# Galectin: pairing a strand and packing a helix on a mixed-charge face

This site poses a two-part problem. The target, a galectin, offers strand residues Lys4 to Thr8, where a binder can pair its own backbone, and a neighboring strand, Ile125 to Phe130, with an oily surface. Phe5, Ile7, Phe128 and Phe130 want greasy partners, while Glu6, Asp11, Arg13, Lys129 and Glu132 place charges of both signs close by. A binder has to satisfy both at once. Galectins are known for binding galactose-containing sugars.

Everything here is modelled: no binding has been measured, and both the structures and the effects of edits are computer predictions.

Target sequence: MSEKFEITNMDMRAGTSLKLKGKIDDNCDGFVINLGQGTDKLGLHFNPRFKESTIVCNSRDGSQWGREQRENHLCFSPGSEVKLTMTFEGDKFKVKLPDGHELTFPNRLGHSHLSYLGVQGGFSISSFKFEE

Starting binder sequence: EPVEVRMSLSSEEARIVIERIKRLRRGGKYGPYFRSNFTVDIRPNADDGFEFIVSPKRRRRPRPVDLSKKIARLLVKFALLLLASNGYFFDDD

The starting binder, a 93-residue minibinder, lays its strand 1 (Glu4 to Ser8) along the target's Lys4 to Thr8 and sets helix 3 against Ile125 to Phe128. It is the first incumbent. Each step edits the incumbent of the moment.

## Strand 1 beside the target's Lys4 to Thr8

Step 1 makes four edits: Val3 to Tyr, Glu4 to Arg, Val5 to Arg and Leu80 to Ile. Val3, in the loop before the strand, grazes the target's Ile7 to Met10. Glu4 pairs by backbone with Thr8, Val5 sits against Phe5 and Ile7, and Leu80 on helix 3 covers Ser127 and Phe128. The set ranks far worse, and the incumbent stays. The model finds no trustworthy placement, so new contacts cannot be read. One likely contributor is Val5 to Arg, which puts a charge where an oily side chain met Phe5 and Ile7.

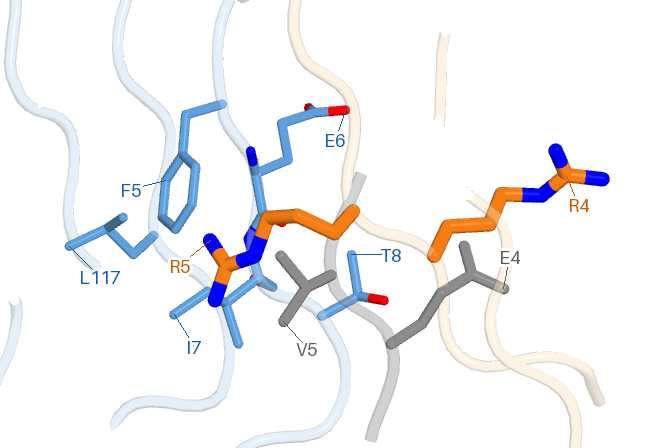
Glu4 to Arg and Val5 to Arg, laid onto the earlier pose, with the old side chains gray, the new ones orange and the target's Phe5, Glu6, Ile7, Thr8 and Leu117 blue. Only one of the repeated predictions is pictured each time, with dashes for its possible hydrogen bonds; some don't hold up in repeat predictions, and the text doesn't count them.

Step 2 takes Glu4 to Arg alone. The old residue's one steady contact is the backbone pairing with Thr8. Computed binding goes down, and the edit is dropped. Again the placement is uncertain. Since the recorded contact belongs to the backbone, the contacts do not explain why the side chain matters.

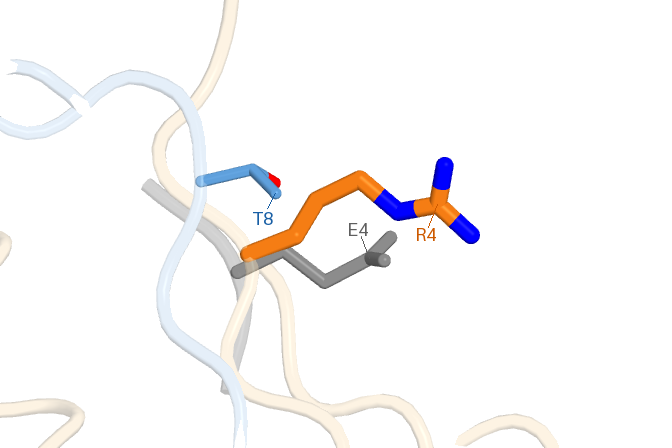
Glu4 to Arg beside the target's Thr8.

Step 3 pairs Arg6 to Gln with Ala79 to Leu. Arg6, mid-strand, pairs by backbone with the target's Glu6 and also forms a salt bridge with it; Ala79, on helix 3, has no steady target contact. Together the edits are predicted to be strongly deleterious, and the incumbent holds. No reliable pose emerges. Gln carries no charge to answer Glu6, which may be part of the cause, but the bulkier Leu79 cannot be cleared.

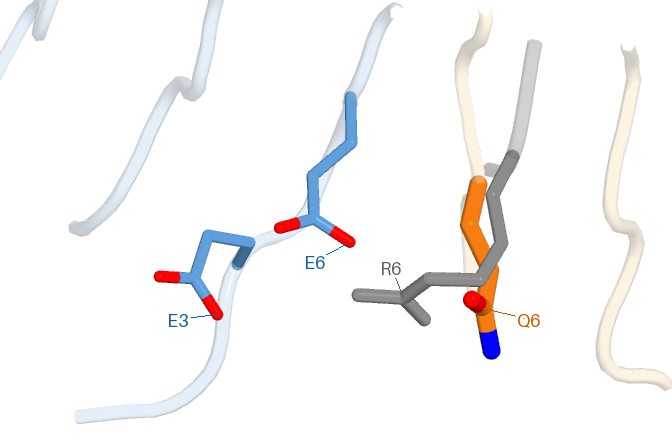
Arg6 to Gln, laid onto the earlier pose, near the target's Glu3 and Glu6.

## The start of helix 3

Step 4 edits Val65 to Pro. Val65 lies at the start of helix 3 and has no steady contact with the target. The edit ranks better and is carried forward. Pro65 touches nothing on the target either, but the whole pose shifts, and the side chain of Arg6 gains a hydrogen bond to the backbone of the target's Glu3. What makes the proline helpful is not visible in the contacts.

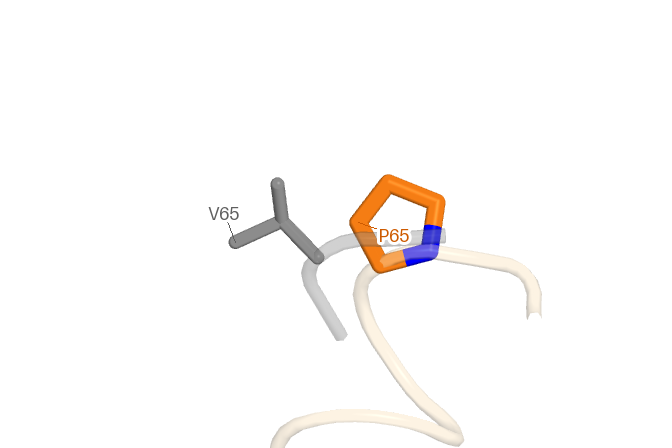
Val65 to Pro, with the old binder laid onto the new pose and no target residue close enough to be drawn.

Step 5 edits Lys69 to Arg, further along the same helix. In the shifted pose Lys69 has no steady contact. The edit is predicted to be neutral, so the incumbent is kept. Arg69 comes close to the target's Arg13, while the binder's Arg73 now rests on Phe130 and forms a salt bridge with Glu132. The like charges at Arg13 may offset that gain.

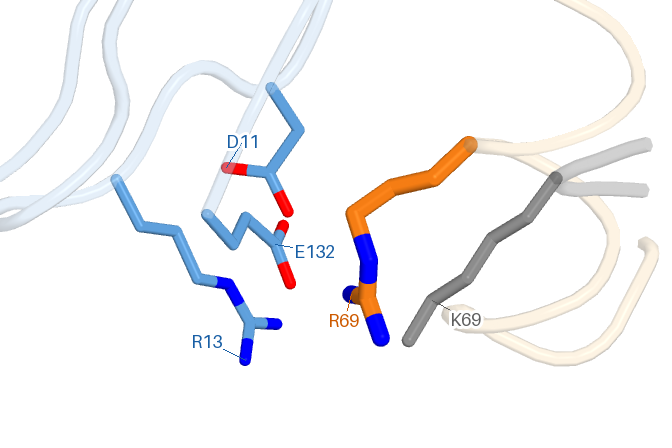
Lys69 to Arg near the target's Asp11, Arg13 and Glu132.

## Strand 1, the helix face and the C-terminal tail

Step 6 combines Glu1 to Ile, Arg6 to Glu, Leu80 to Gln and Leu83 to Tyr. Glu1 sits on Asn9; Arg6 holds its backbone pairing and salt bridge with Glu6 plus the bond to Glu3. Leu80 covers Phe5, Ile125, Ser127 and Phe128, and Leu83 also leans on Phe5. Computed binding falls a long way, the placement is lost, and none of the edits is kept. Arg6 to Glu would set negative against negative at Glu6, a plausible part of the damage, though the four cannot be separated.

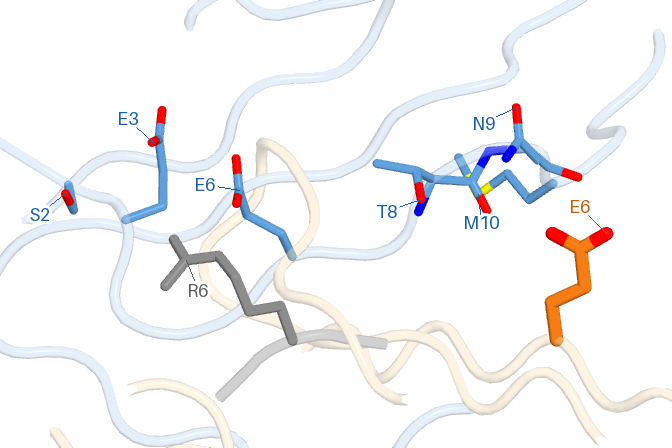
Arg6 to Glu, laid onto the earlier pose, among the target's Ser2, Glu3, Glu6, Thr8, Asn9 and Met10.

Step 7 combines Val3 to Leu, Val76 to Glu, Leu80 to Ile and Asp92 to Gln. Val3 still only grazes Ile7 to Met10, Val76 on helix 3 packs against Ile7 and Phe128, and Leu80 has the contacts just described. Asp92, in the tail, has no steady contact in this pose. The set ranks far worse, and the incumbent remains. The pose moves: Leu3 settles on Met10, but Glu76, Ile80 and Gln92 hold nothing steadily. A charged Glu76 probably suits the oily patch poorly, though its share is not isolated.

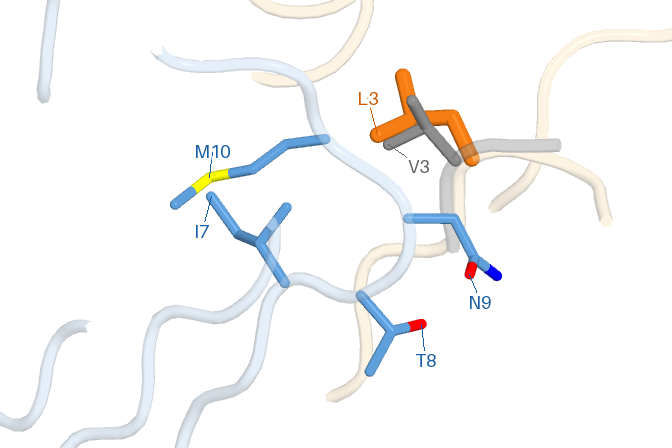
Val3 to Leu near the target's Ile7, Thr8, Asn9 and Met10.

Step 8 joins Glu1 to Thr with Arg6 to Gln. Glu1 rests on Asn9, and Arg6 has its pairing and salt bridge with Glu6 and its bond to Glu3. The pair is predicted to be deleterious and is not adopted. Thr1 still rests on Asn9, and Gln6 keeps the backbone pairing but loses the salt bridge; Ser8's side chain takes up a hydrogen bond to Glu3's backbone. The missing positive charge opposite Glu6 is the likelier cause.

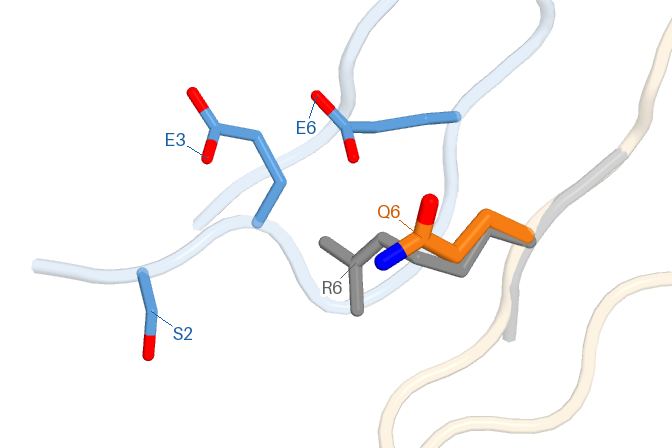
Arg6 to Gln near the target's Ser2, Glu3 and Glu6.

Step 9 edits Asp92 to Glu in the tail, where the old residue has no steady contact. Computed binding stays about level, and the incumbent stands. Glu92 finds no steady contact either and keeps the same charge, which fits the flat result.

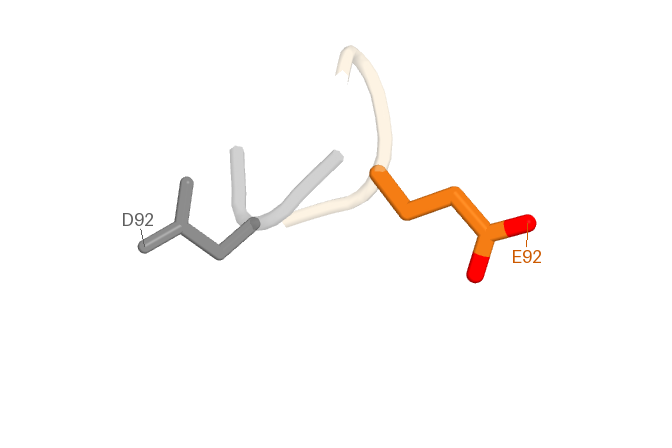
Asp92 to Glu, with the old binder laid onto the new pose and no target residue close enough to be drawn.

## The N-terminal loop and its neighbors

Step 10 edits Glu1 to Asp. Glu1 rests on the target's Asn9. The edit ranks about the same and is not carried forward. Asp1 just grazes Asn9, as its shorter side chain would suggest, so this contact seems to count for little.

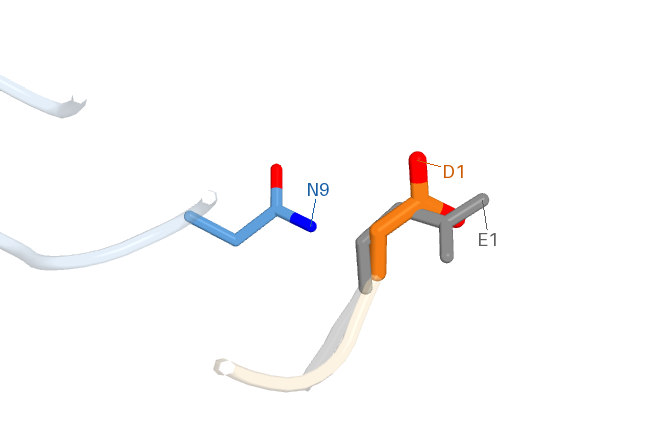
Glu1 to Asp beside the target's Asn9.

Step 11 combines Glu4 to Phe, Ser8 to Asn, Val76 to Arg and Leu83 to Ser. Glu4 pairs by backbone with Thr8, Ser8 pairs with Lys4 and rests on it, Val76 covers Ile7 and Phe128, and Leu83 touches Phe5. The set is predicted to be strongly deleterious, so the incumbent is unchanged. No dependable pose results. Val76 to Arg may contribute by putting a charge in an oily contact, but the edits are not told apart.

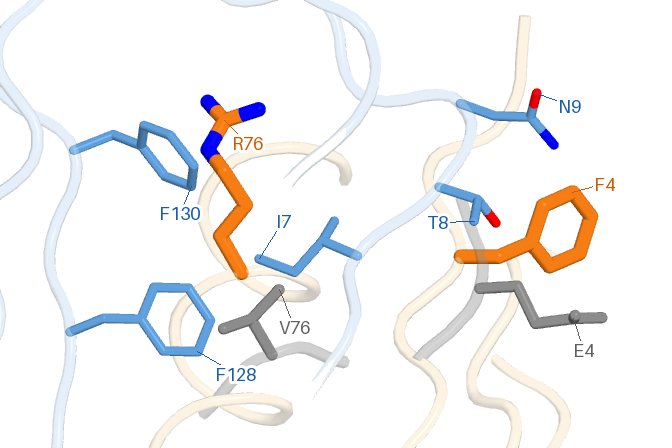
Glu4 to Phe and Val76 to Arg near the target's Ile7, Thr8, Asn9, Phe128 and Phe130.

Step 12 joins Pro2 to Asn with Val3 to Ile. Pro2 offers its backbone to Asn9 in a hydrogen bond, and Val3 grazes Ile7 to Met10. The pair is predicted to be neutral and is left out. Asn2 keeps the backbone bond, and Ile3 now rests on Ile7, Asn9 and Met10, consistent with its larger side chain, while Ser8 no longer rests on Lys4.

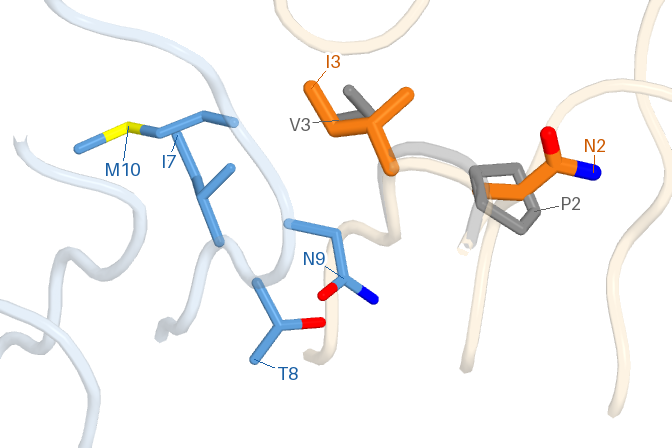
Val3 to Ile and Pro2 to Asn near the target's Ile7, Thr8, Asn9 and Met10.

## Helix 3 over Asp11, Phe130 and Glu132

Step 13 combines Val3 to Ile, Ser8 to Thr, Lys69 to Arg and Arg73 to Asn. Val3 grazes the loop, Ser8 pairs with Lys4 and rests on it, and neither Lys69 nor Arg73 has a steady contact. Computed binding goes up, and all four edits enter the incumbent. The pose shifts. Arg69 forms salt bridges with Asp11 and Glu132 and packs on Thr16 and Phe130, despite lying near Arg13. Asn73 rests on Lys129 and Phe130, and its side chain bonds to the latter's backbone. Ile3 fills out its contacts, Thr8 keeps its pairing and its side chain reaches Glu3's backbone, and Ala72 meets Phe130. Leu83 leaves Phe5, and Arg6 gives up its bond to Glu3. Arg69's opposite charges are a likely help, but Lys69 to Arg alone was neutral, so the credit belongs to the set.

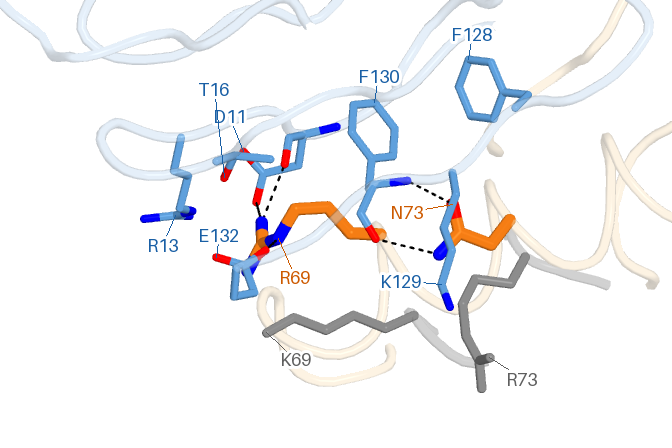
Lys69 to Arg and Arg73 to Asn, with the old binder laid onto the new pose, near the target's Asp11, Arg13, Thr16, Phe128, Lys129, Phe130 and Glu132.

Step 14 combines Glu4 to Lys, Arg6 to Pro, Met7 to Leu and Ala72 to Val. Glu4 pairs with Thr8, Arg6 pairs and salt-bridges with Glu6, Met7 packs against Phe5, and Ala72 against Phe130. The set ranks far worse, and the incumbent stays. The model cannot place it with confidence. Proline has no charge to offer Glu6, a probable contributor among four unseparated edits.

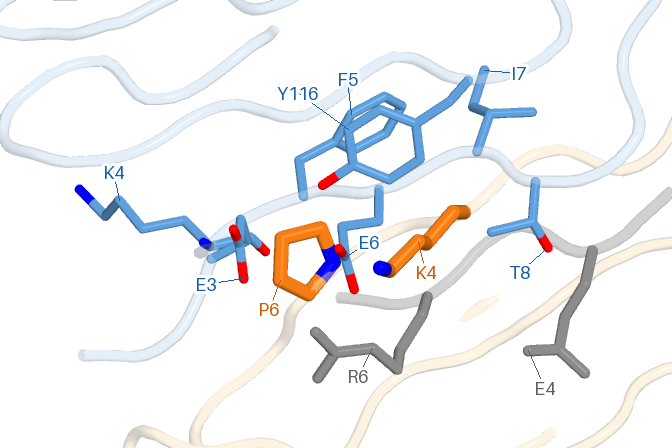
Arg6 to Pro and Glu4 to Lys, laid onto the earlier pose, near the target's Glu3 to Thr8 and Tyr116.

Step 15 joins Asp66 to Arg with Ser68 to Arg, near the start of helix 3. Asp66 has no steady contact, and Ser68 only skims Asp11. The pair is predicted to be beneficial and becomes part of the incumbent. Arg68 rests on Asp11, and its side chain bonds to Asn9's backbone; Arg66 touches nothing steadily, and Val5 regains Ile7. Positive charge near Asp11 is a reasonable explanation, though Arg66's share is unknown.

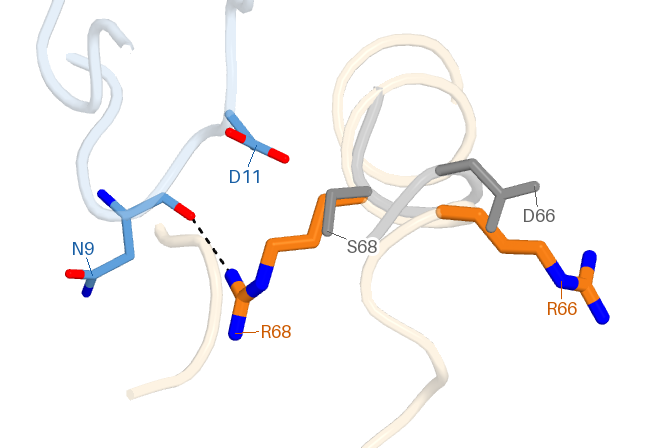
Ser68 to Arg and Asp66 to Arg near the target's Asn9 and Asp11.

## Met7 on Phe5

Step 16 edits Met7 to Pro. Met7 packs against the target's Phe5 from strand 1. Computed binding drops sharply, and the edit is rejected. Pro7 has no steady contact, the pose shifts, Arg68 loses its bond to Asn9, and Arg69 loses Asp11. The smaller, stiffer proline probably cannot replace Met7's reach to Phe5.

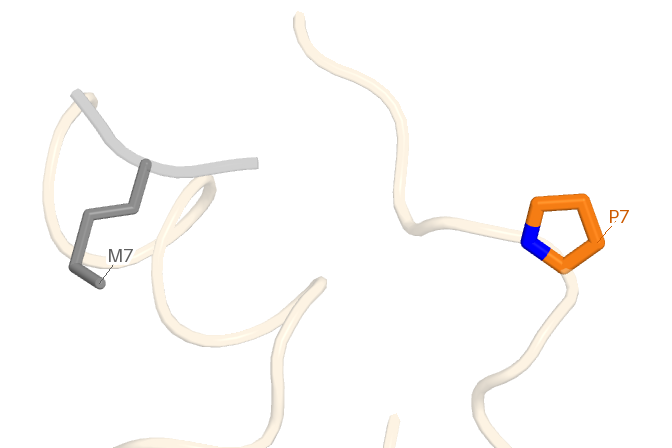
Met7 to Pro, with the old binder laid onto the new pose and no target residue close enough to be drawn.

The overall best is therefore the step 15 design, which ranks far better than the starting binder. It carries Val3 to Ile, Ser8 to Thr, Val65 to Pro, Asp66 to Arg, Ser68 to Arg, Lys69 to Arg and Arg73 to Asn.

Final binder sequence: EPIEVRMTLSSEEARIVIERIKRLRRGGKYGPYFRSNFTVDIRPNADDGFEFIVSPKRRRRPRPPRLRRKIANLLVKFALLLLASNGYFFDDD

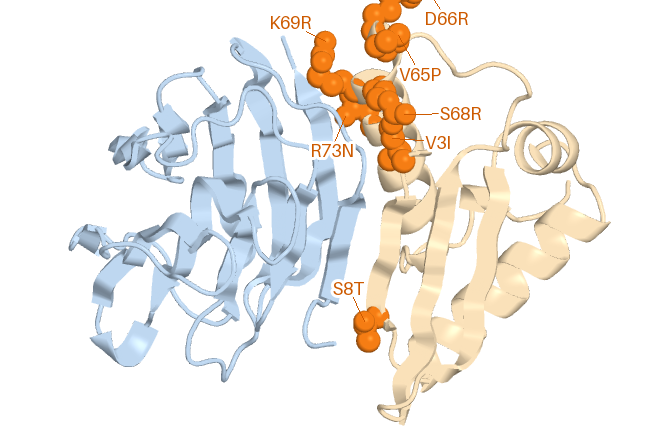
The whole final complex, with the target pale blue, the binder pale orange and the side chains that differ from the start shown as orange spheres.

## What this target wants from a binder

The predictions favor a strand that pairs with the target's Lys4 to Thr8 and keeps its side chains suited to each neighbor. Position 6 wants a positive charge facing Glu6: Gln, Glu and Pro all sat in losing sets, though never alone. Position 7 wants a long, oily side chain on Phe5; Pro there is costly by itself, while Leu is untested alone. Position 4 is best left as Glu, since Arg alone lowers computed binding for reasons the contacts do not show.

On helix 3, positions 76 and 80 appear to want oily side chains against Phe5, Phe128 and the Ile125 to Ser126 stretch. Charged or polar replacements there appeared only in failing sets, so that lesson is probable, not proven. Positions 68 and 69 favor Arg, close to Asp11 and Glu132, and position 73 accepts Asn beside Phe130; these gains came in groups. Pro65 helps alone without touching the target.

The edges are more forgiving. Glu1 to Asp and Asp92 to Glu change little, and Ile at position 3 appears in neutral and improved sets. The main things to avoid are a negative charge facing Glu6, charges buried against the oily patch, and proline within strand 1.